# Recognition of a halobacterial universal stress protein by a minibinder

A tyrosine sits just after the first methionine of the target, a universal stress protein from Halobacteria, offering a ring to pack against and a hydroxyl for hydrogen bonds. Its prospective partner is a minibinder of 64 residues.

Target sequence: MYDSVLVATDGSSGTTETLAHATSIARDNDATLHGLYVVDRRLYVAADKANQDEVRQSLEEEGDVALDDIVVGGEEAGVEVVTTMAEGIPHKTITDYAEEEDIDVIVMGTHGRTGRDRVANLGSVTERVVQSAPVPVLVVHIE

Starting binder: SNDHVSLAFEPRIEDGRTLFYIYGYTLKGEKVNGPVIEVKNDREFFEAIRKLLAFFEEFKRRYQ

In silico complex, binder last:
């Protein structure tokens, strides 16, 4: 029984392809599409203290845009959408969310290569999620 | 840390064909490659996803 699909995004390129797959799965199963953006604390804590709030604000604005894209995409497909912006360590936040919200499948992007002999260069977040997720992960290639 | 068996599936387009690459990680964190499955159209693609999700639930009951 597949009632909930999670698309986890960092706002990078390829979000459109990742969203398309997640939305299609949700529509096909009459499932709720969850969108999650994680503000990575490590990115703005590393900035100078004078600039940390500006960097965090920029990440939050990027997250708002990414989550809005998920809402629009889900609405166009007639899919119920729930979005969340969280802050923390991305892979841990994603897997915790999946457990807490009873997610059935996680959809994430990666930087991929063509062909199976060229195993994808998974980003560190995607790789950690695949290794530890409590549910299956659909990995979407981004070229 | 791997508190459970994981499963990933990755669609790719190769020479105009859609192939599902299936792999996972054991409780010890070892990557295990599964079969590669050809999917010929969108209907087979979503049917394969449904079957793989159902298989994963059965797999968890057996090995976790």

All structures and outcomes here are computed predictions, with no affinity measurement behind them. Each mutant is made from and compared with the parent, the best design so far. The starting binder has no dependable modelled pose, so its contacts cannot be assigned.

## E10Y

Binder Glu10, in the first strand, becomes tyrosine. In predicted binding, E10Y leaves the binder about on par with the parent. Trading a charge for an aromatic ring does not settle the pose, and the mutation is set aside.

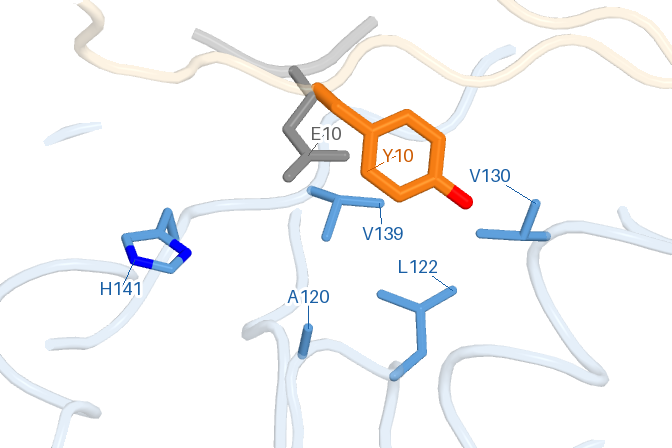
E10Y with target Val130, Val139 and His141, showing the old side chain in gray, the new one in orange and target residues in blue. In every panel, a dashed line is a polar contact in that particular model; the text counts only contacts that most of the models share.

## I49W

Ile49, in the binder's helix, gives way to tryptophan. After I49W, the modelled binder likely binds much as before. The larger side chain brings no reliable contacts, and isoleucine stays.

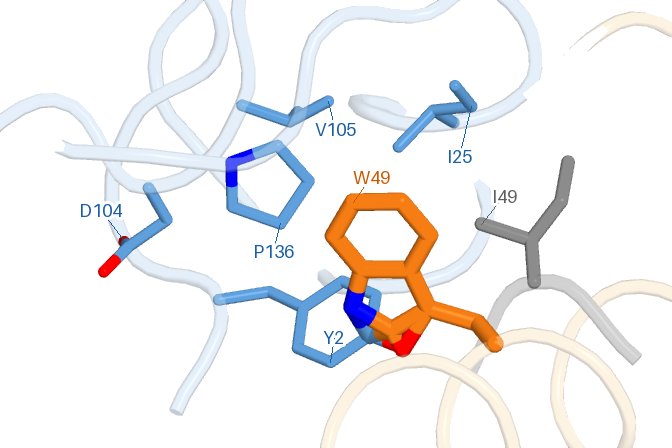
I49W with target Tyr2, Ile25 and Pro136.

## N2Y

Tyrosine replaces Asn2 in the binder's N-terminal loop. In the prediction, N2Y appears to have little effect on binding. The binder's placement remains uncertain, and the parent stands.

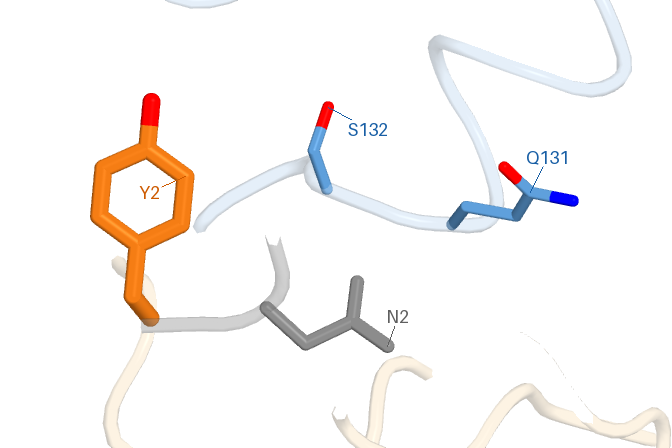
N2Y with target Gln131 and Ser132.

## I49Y

Binder Ile49 now takes an aromatic ring with a hydroxyl. This is I49Y, which tends to leave predicted binding alone. As with tryptophan, no clear pose emerges, suggesting that aromatic bulk here is not enough. Isoleucine is retained.

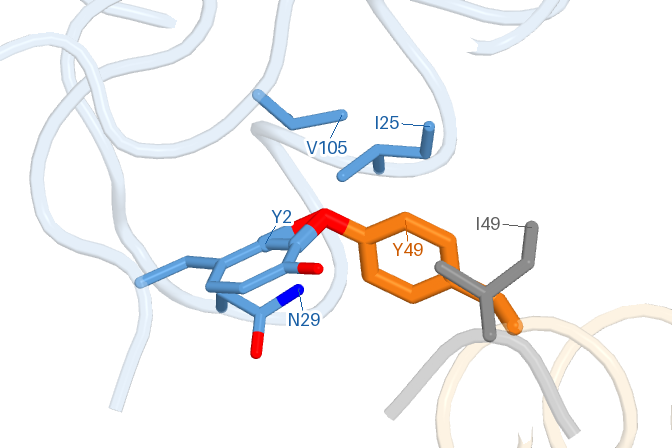
I49Y with target Tyr2, Ile25 and Asn29.

## R50K

Arg50 of the binder's helix becomes lysine, preserving the positive charge. R50K is expected to leave binding about as it is. The pose is still unresolved, and the exchange is not kept.

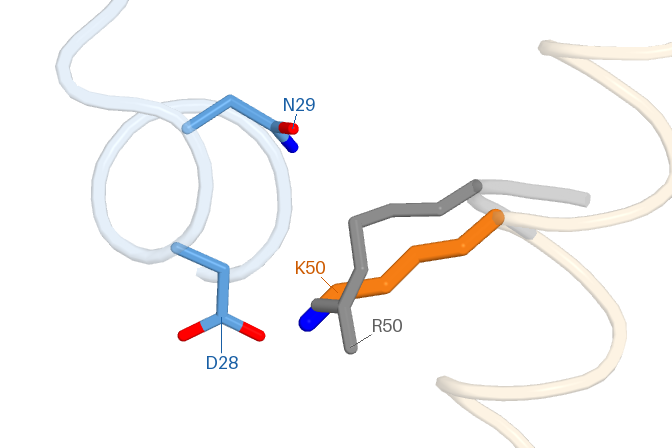
R50K with target Asp28 and Asn29.

## R50V

Valine, short and uncharged, replaces binder Arg50. In terms of modelled binding, R50V presumably puts the mutant level with the parent, which stays. Together with the lysine result, this suggests that the charge matters little in a binder without a settled pose.

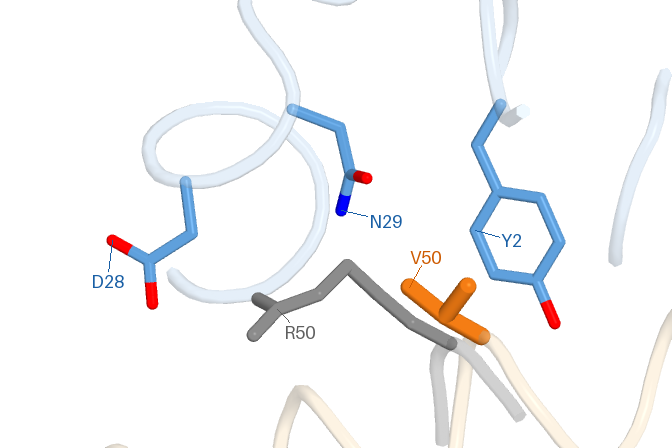
R50V with target Tyr2, Asp28 and Asn29.

## F9D

Phe9, in the binder's first strand, becomes aspartate. After F9D, the binder is predicted to bind more loosely, and the mutation is dropped. No trustworthy contacts explain this, though aspartate removes hydrophobic surface and generally suits strands poorly.

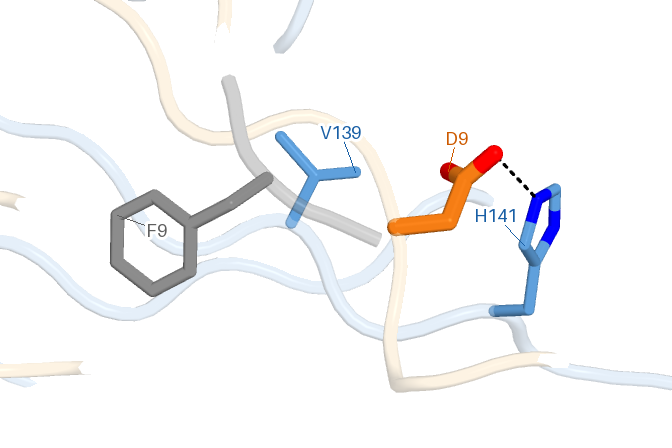
F9D with target Val139 and His141, the parent laid onto the mutant's pose.

## Y25M

Methionine replaces Tyr25 in the binder's second strand. Y25M appears to impair computed binding, so tyrosine stays. A flexible chain may substitute poorly for the ring, but the pose is too uncertain to tell.

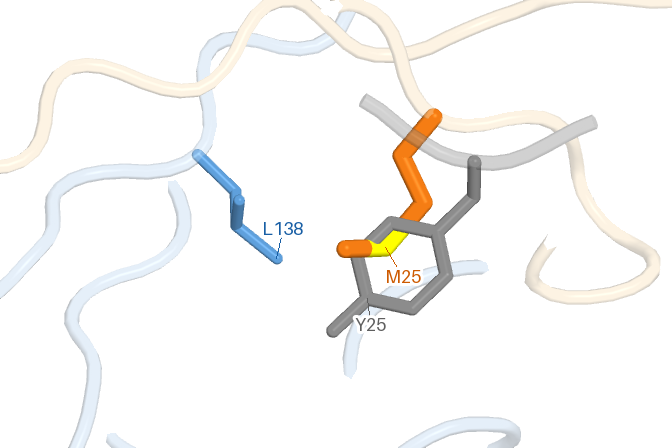
Y25M with target Leu138, the parent laid onto the mutant's pose.

## F9Y, E14R and F56H

In the binder, Phe9 gains a hydroxyl, Glu14 becomes arginine and helical Phe56 becomes histidine. The trio tends to leave predicted binding alone and is not adopted. The pose remains undefined, and opposing effects could be cancelling.

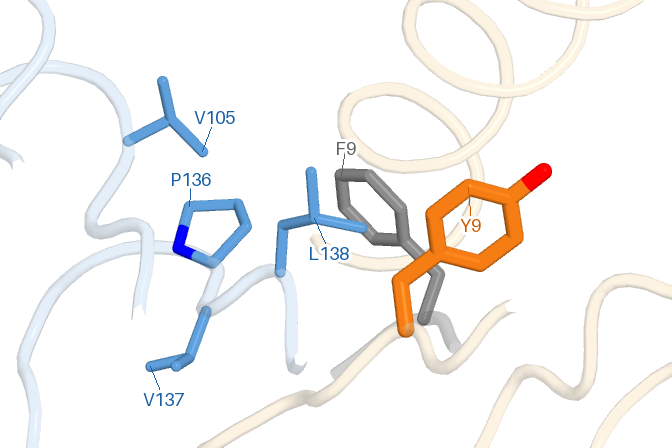
F9Y with target Pro136, Val137 and Leu138.

## A8Y, F45Y and K60M

Tyrosines replace binder Ala8 in the first strand and Phe45 in the helix, while Lys60 becomes methionine. The combination is expected to weaken binding and is discarded. With no reliable pose, the cause is unclear.

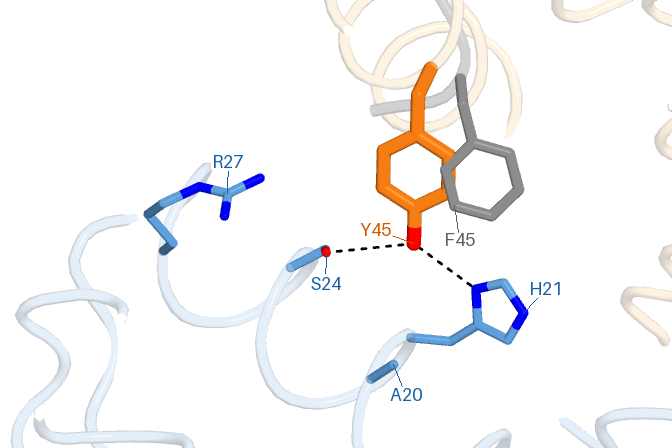
F45Y with target His21, Ser24 and Arg27, the parent laid onto the mutant's pose.

## Y25A and F46L

The binder gives up two rings, Tyr25 for alanine and helical Phe46 for leucine. In predicted binding, the pair makes the mutant inferior to the parent, which stands. Contacts offer no explanation, although the result echoes the earlier removal of Tyr25.

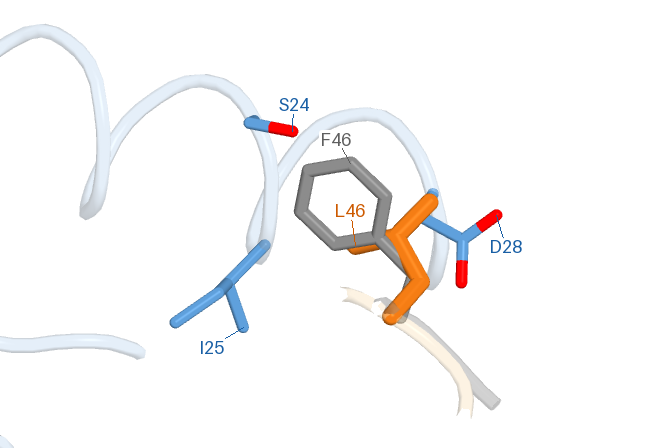
F46L with target Ser24, Ile25 and Asp28.

## S6L

Ser6, in the binder's first strand, becomes leucine. After S6L, the modelled binder likely binds more loosely, so serine stays. Added bulk or the missing hydroxyl could be responsible, but no firm pose distinguishes them.

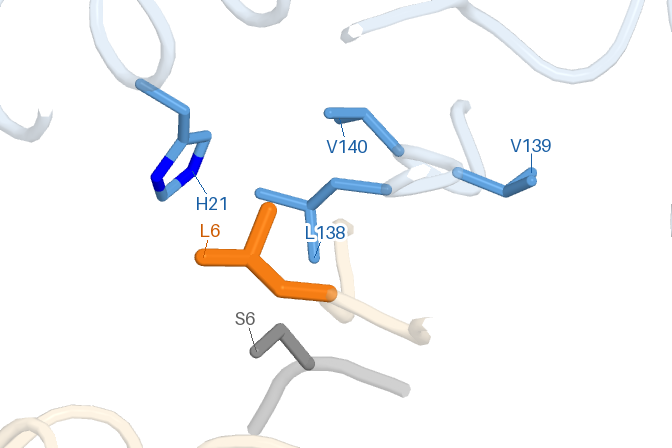
S6L with target His21, Leu138 and Val140, the parent laid onto the mutant's pose.

## F46Q

Binder Phe46, with no assignable contacts in the parent, becomes glutamine. F46Q appears to improve predicted binding, and this mutant becomes the parent.

The complex now has a defined pose, in which Gln46 hydrogen-bonds to target Ser24 and Asp28 and rests against the aspartate. An amide both donates and accepts hydrogen bonds, which probably suits this polar stretch of target helix better than a phenyl ring does.

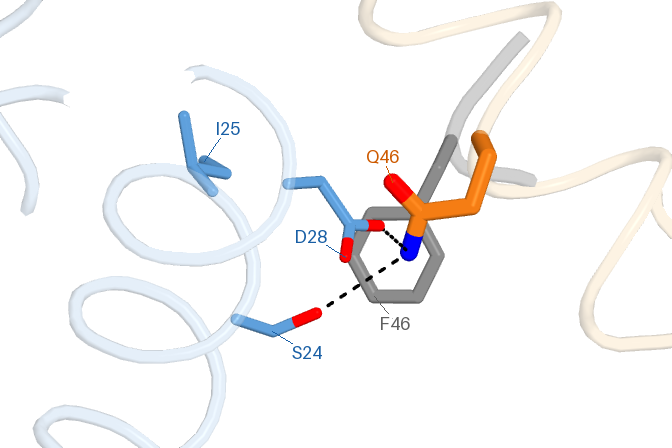
F46Q with target Ser24, Ile25 and Asp28.

## L7V, P11R and I49M

Binder Leu7, which pairs its backbone with target Val137, becomes valine. Pro11, lying against target Leu138, becomes arginine. Ile49, which touches target Tyr2 and Ile25 and hydrogen-bonds to the tyrosine through its backbone, becomes methionine. Together they tend to improve computed binding greatly, and all three are carried forward.

Val7 and Met49 preserve their predecessors' contacts. Arg11 pairs its backbone with target Val139 and His141, touches Val140 and forms a salt bridge with Glu17. Elsewhere, binder Phe20 reaches target Leu138, while some hydrogen bonds near the binder's N-terminus disappear. Proline lacks a backbone NH, so replacing it plausibly extends the strand pairing, though no mutant isolates that change.

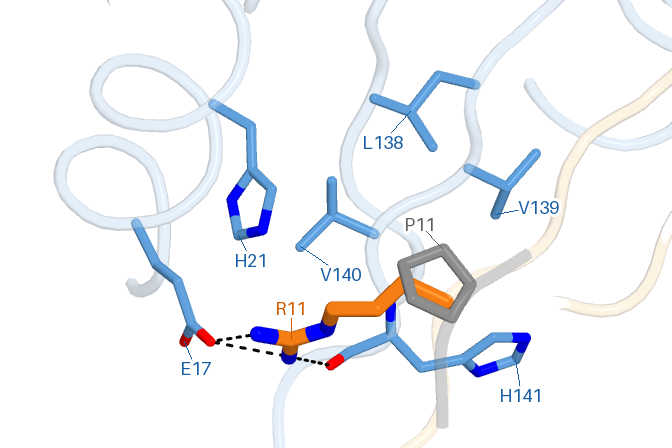
P11R with target Glu17, Val139, Val140 and His141.

## H4Y, L52F and F56I

Binder His4, which hydrogen-bonds to the backbone of target Ser132 and touches Ala133 and Pro134, becomes tyrosine. Leu52, against target Pro136, becomes phenylalanine, and Phe56, against target Val135 and Pro136, becomes isoleucine. These mutations are expected to weaken binding severely, and the parent stays.

The binder adopts a different pose. Tyr4 lies against target Glu17, His21 and Ile142, Ile56 meets target His141, and Phe52 has no lasting partner. The original side chains presumably fit the target's proline-containing loop better, but their contributions cannot be separated.

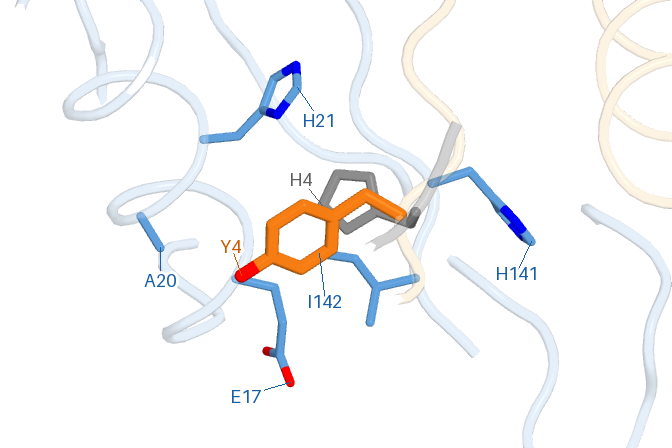
H4Y with target Glu17, His21 and Ile142, the parent laid onto the mutant's pose.

## E10I and R11E

Binder Glu10, which touches target Val139 and hydrogen-bonds to His141, becomes isoleucine. Arg11, the salt-bridge partner of target Glu17, becomes glutamate. In modelled binding, the pair makes the mutant superior to the parent, and both mutations are kept.

Ile10 rests on target Val139. Glu11 gives up the salt bridge and the backbone pairing with target His141, but still pairs with Val139 and gains a hydrogen bond to His21. Binder Ile13 now touches target His141. A β-branched, nonpolar residue may suit the strand beside a valine, and the new hydrogen bond may offset the lost ion pair. Either mutation could account for the gain.

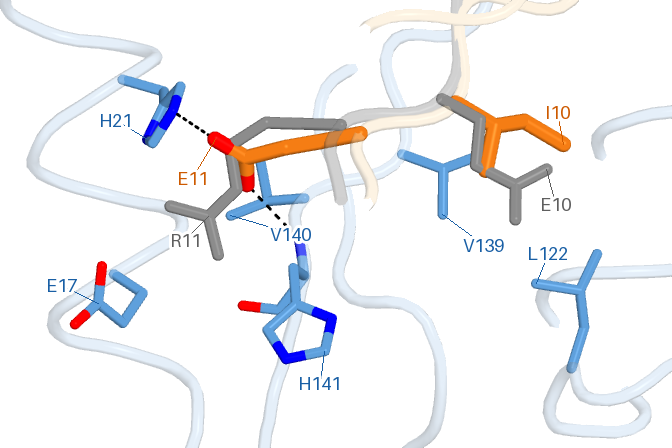
R11E and E10I with target Glu17, His21, Val139 and His141.

## H4Q, S6D and Q46H

Binder His4 and Ser6, which hydrogen-bond to the target backbone from Gln131 to Ala133, become glutamine and aspartate. Gln46, in contact with target Ser24 and Asp28, becomes histidine. After these mutations, the binder is predicted to bind more loosely, and none is retained.

Gln4 and Asp6 still touch the target loop but lose their hydrogen bonds to it. His46 bonds to the side chain of target Ser24 but not its backbone, and binder Asp42 loses its bond to that serine. This thinner polar network is a likely cause.

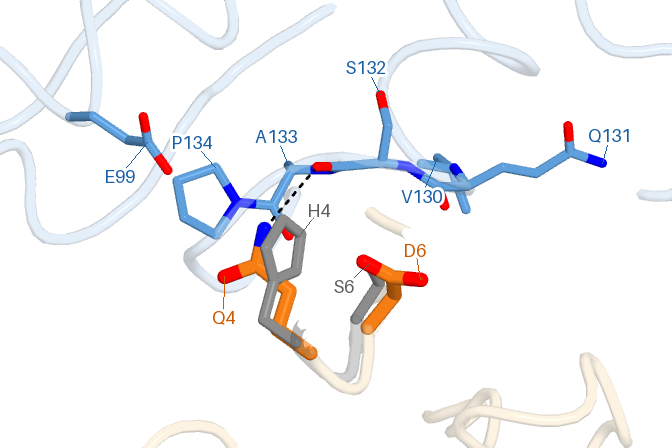
S6D and H4Q with target Gln131, Ser132, Ala133 and Pro134.

## F9T, I13Q and Q46N

Binder Phe9, which pairs with target Val137 and Val139 and covers Leu138, becomes threonine. Ile13, against target His141, becomes glutamine, and Gln46, bonded to target Ser24, shortens to asparagine. The set appears to impair predicted binding sharply and is discarded.

The pose shifts. Thr9 and Gln13 make no persistent contact, Asn46 holds target Asp28 but not Ser24, and binder His4 leaves target Ser132 and Ala133. Losing the ring at position 9 may contribute, in keeping with F9D, but any of the mutations could share the blame.

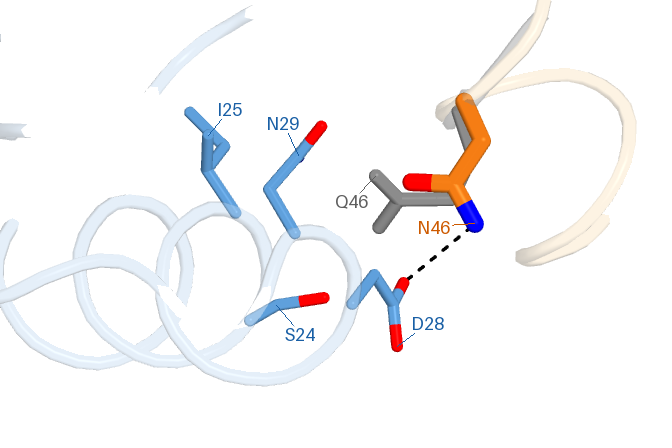
Q46N with target Ser24, Asp28 and Asn29.

## I10M and I13Y

Binder Ile10 and Ile13, which touch target Val139 and His141 respectively, become methionine and tyrosine. This pair tends to worsen computed binding greatly, so both isoleucines stay.

In a shifted pose, Met10 touches target His21 and Val140 and pairs its backbone with Val139 and His141, roughly where the parent places Glu11. Tyr13 finds no stable partner, and binder Ser6 now pairs with target Val137. The strand seems to slip by one residue, which may be what pulls binder His4 away from target Ser132.

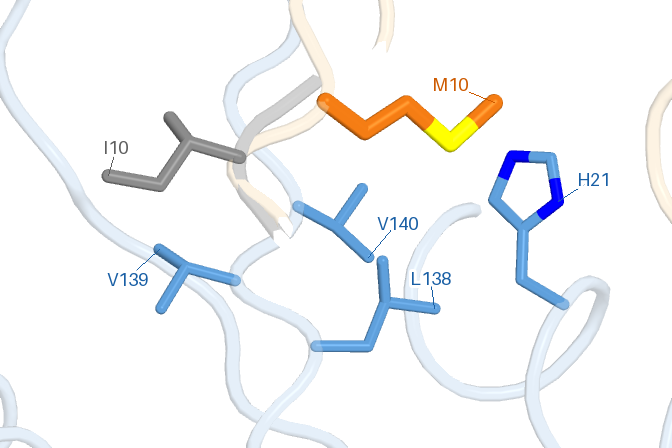
I10M with target His21, Val139 and Val140, the parent laid onto the mutant's pose.

## The resulting design

The best design of the series carries L7V, E10I, P11E, F46Q and I49M relative to the start. It is predicted to bind far better, with a confidently modelled interface.

Final binder: SNDHVSVAFIERIEDGRTLFYIYGYTLKGEKVNGPVIEVKNDREFQEAMRKLLAFFEEFKRRYQ

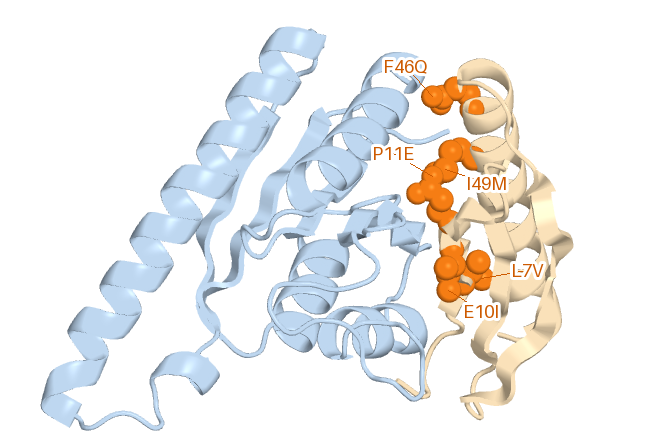
The final complex, with the target pale blue, the binder pale orange and side chains that differ from the start as orange spheres.

## What the target asks of a binder

The predictions favor a binder strand that pairs with target Val137 and Val139 through the backbones of residues 7, 9 and 11. Along it they prefer a ring at position 9 over target Leu138, isoleucines at 10 and 13, and a polar residue with a backbone NH at 11.

On the binder's helix, they favor glutamine at 46 facing target Ser24 and Asp28, the only gain traced to a single mutation. Nonpolar Phe45, Met49 and Leu53 cover the patch around target Tyr2 and Ile25, while Leu52 and Phe56 meet target Pro136. Binder His4 and Ser6 hydrogen-bond to the target's loop backbone, and binder Tyr25 lies against target Val130 and Gln131.

The predictions disfavor aspartate at binder position 9, leucine at 6 and removal of the ring at 25. More tentatively, since the evidence comes from combined mutations, they argue against proline at 11 and against disturbing His4, Ile10, Ile13, Gln46, Leu52 or Phe56.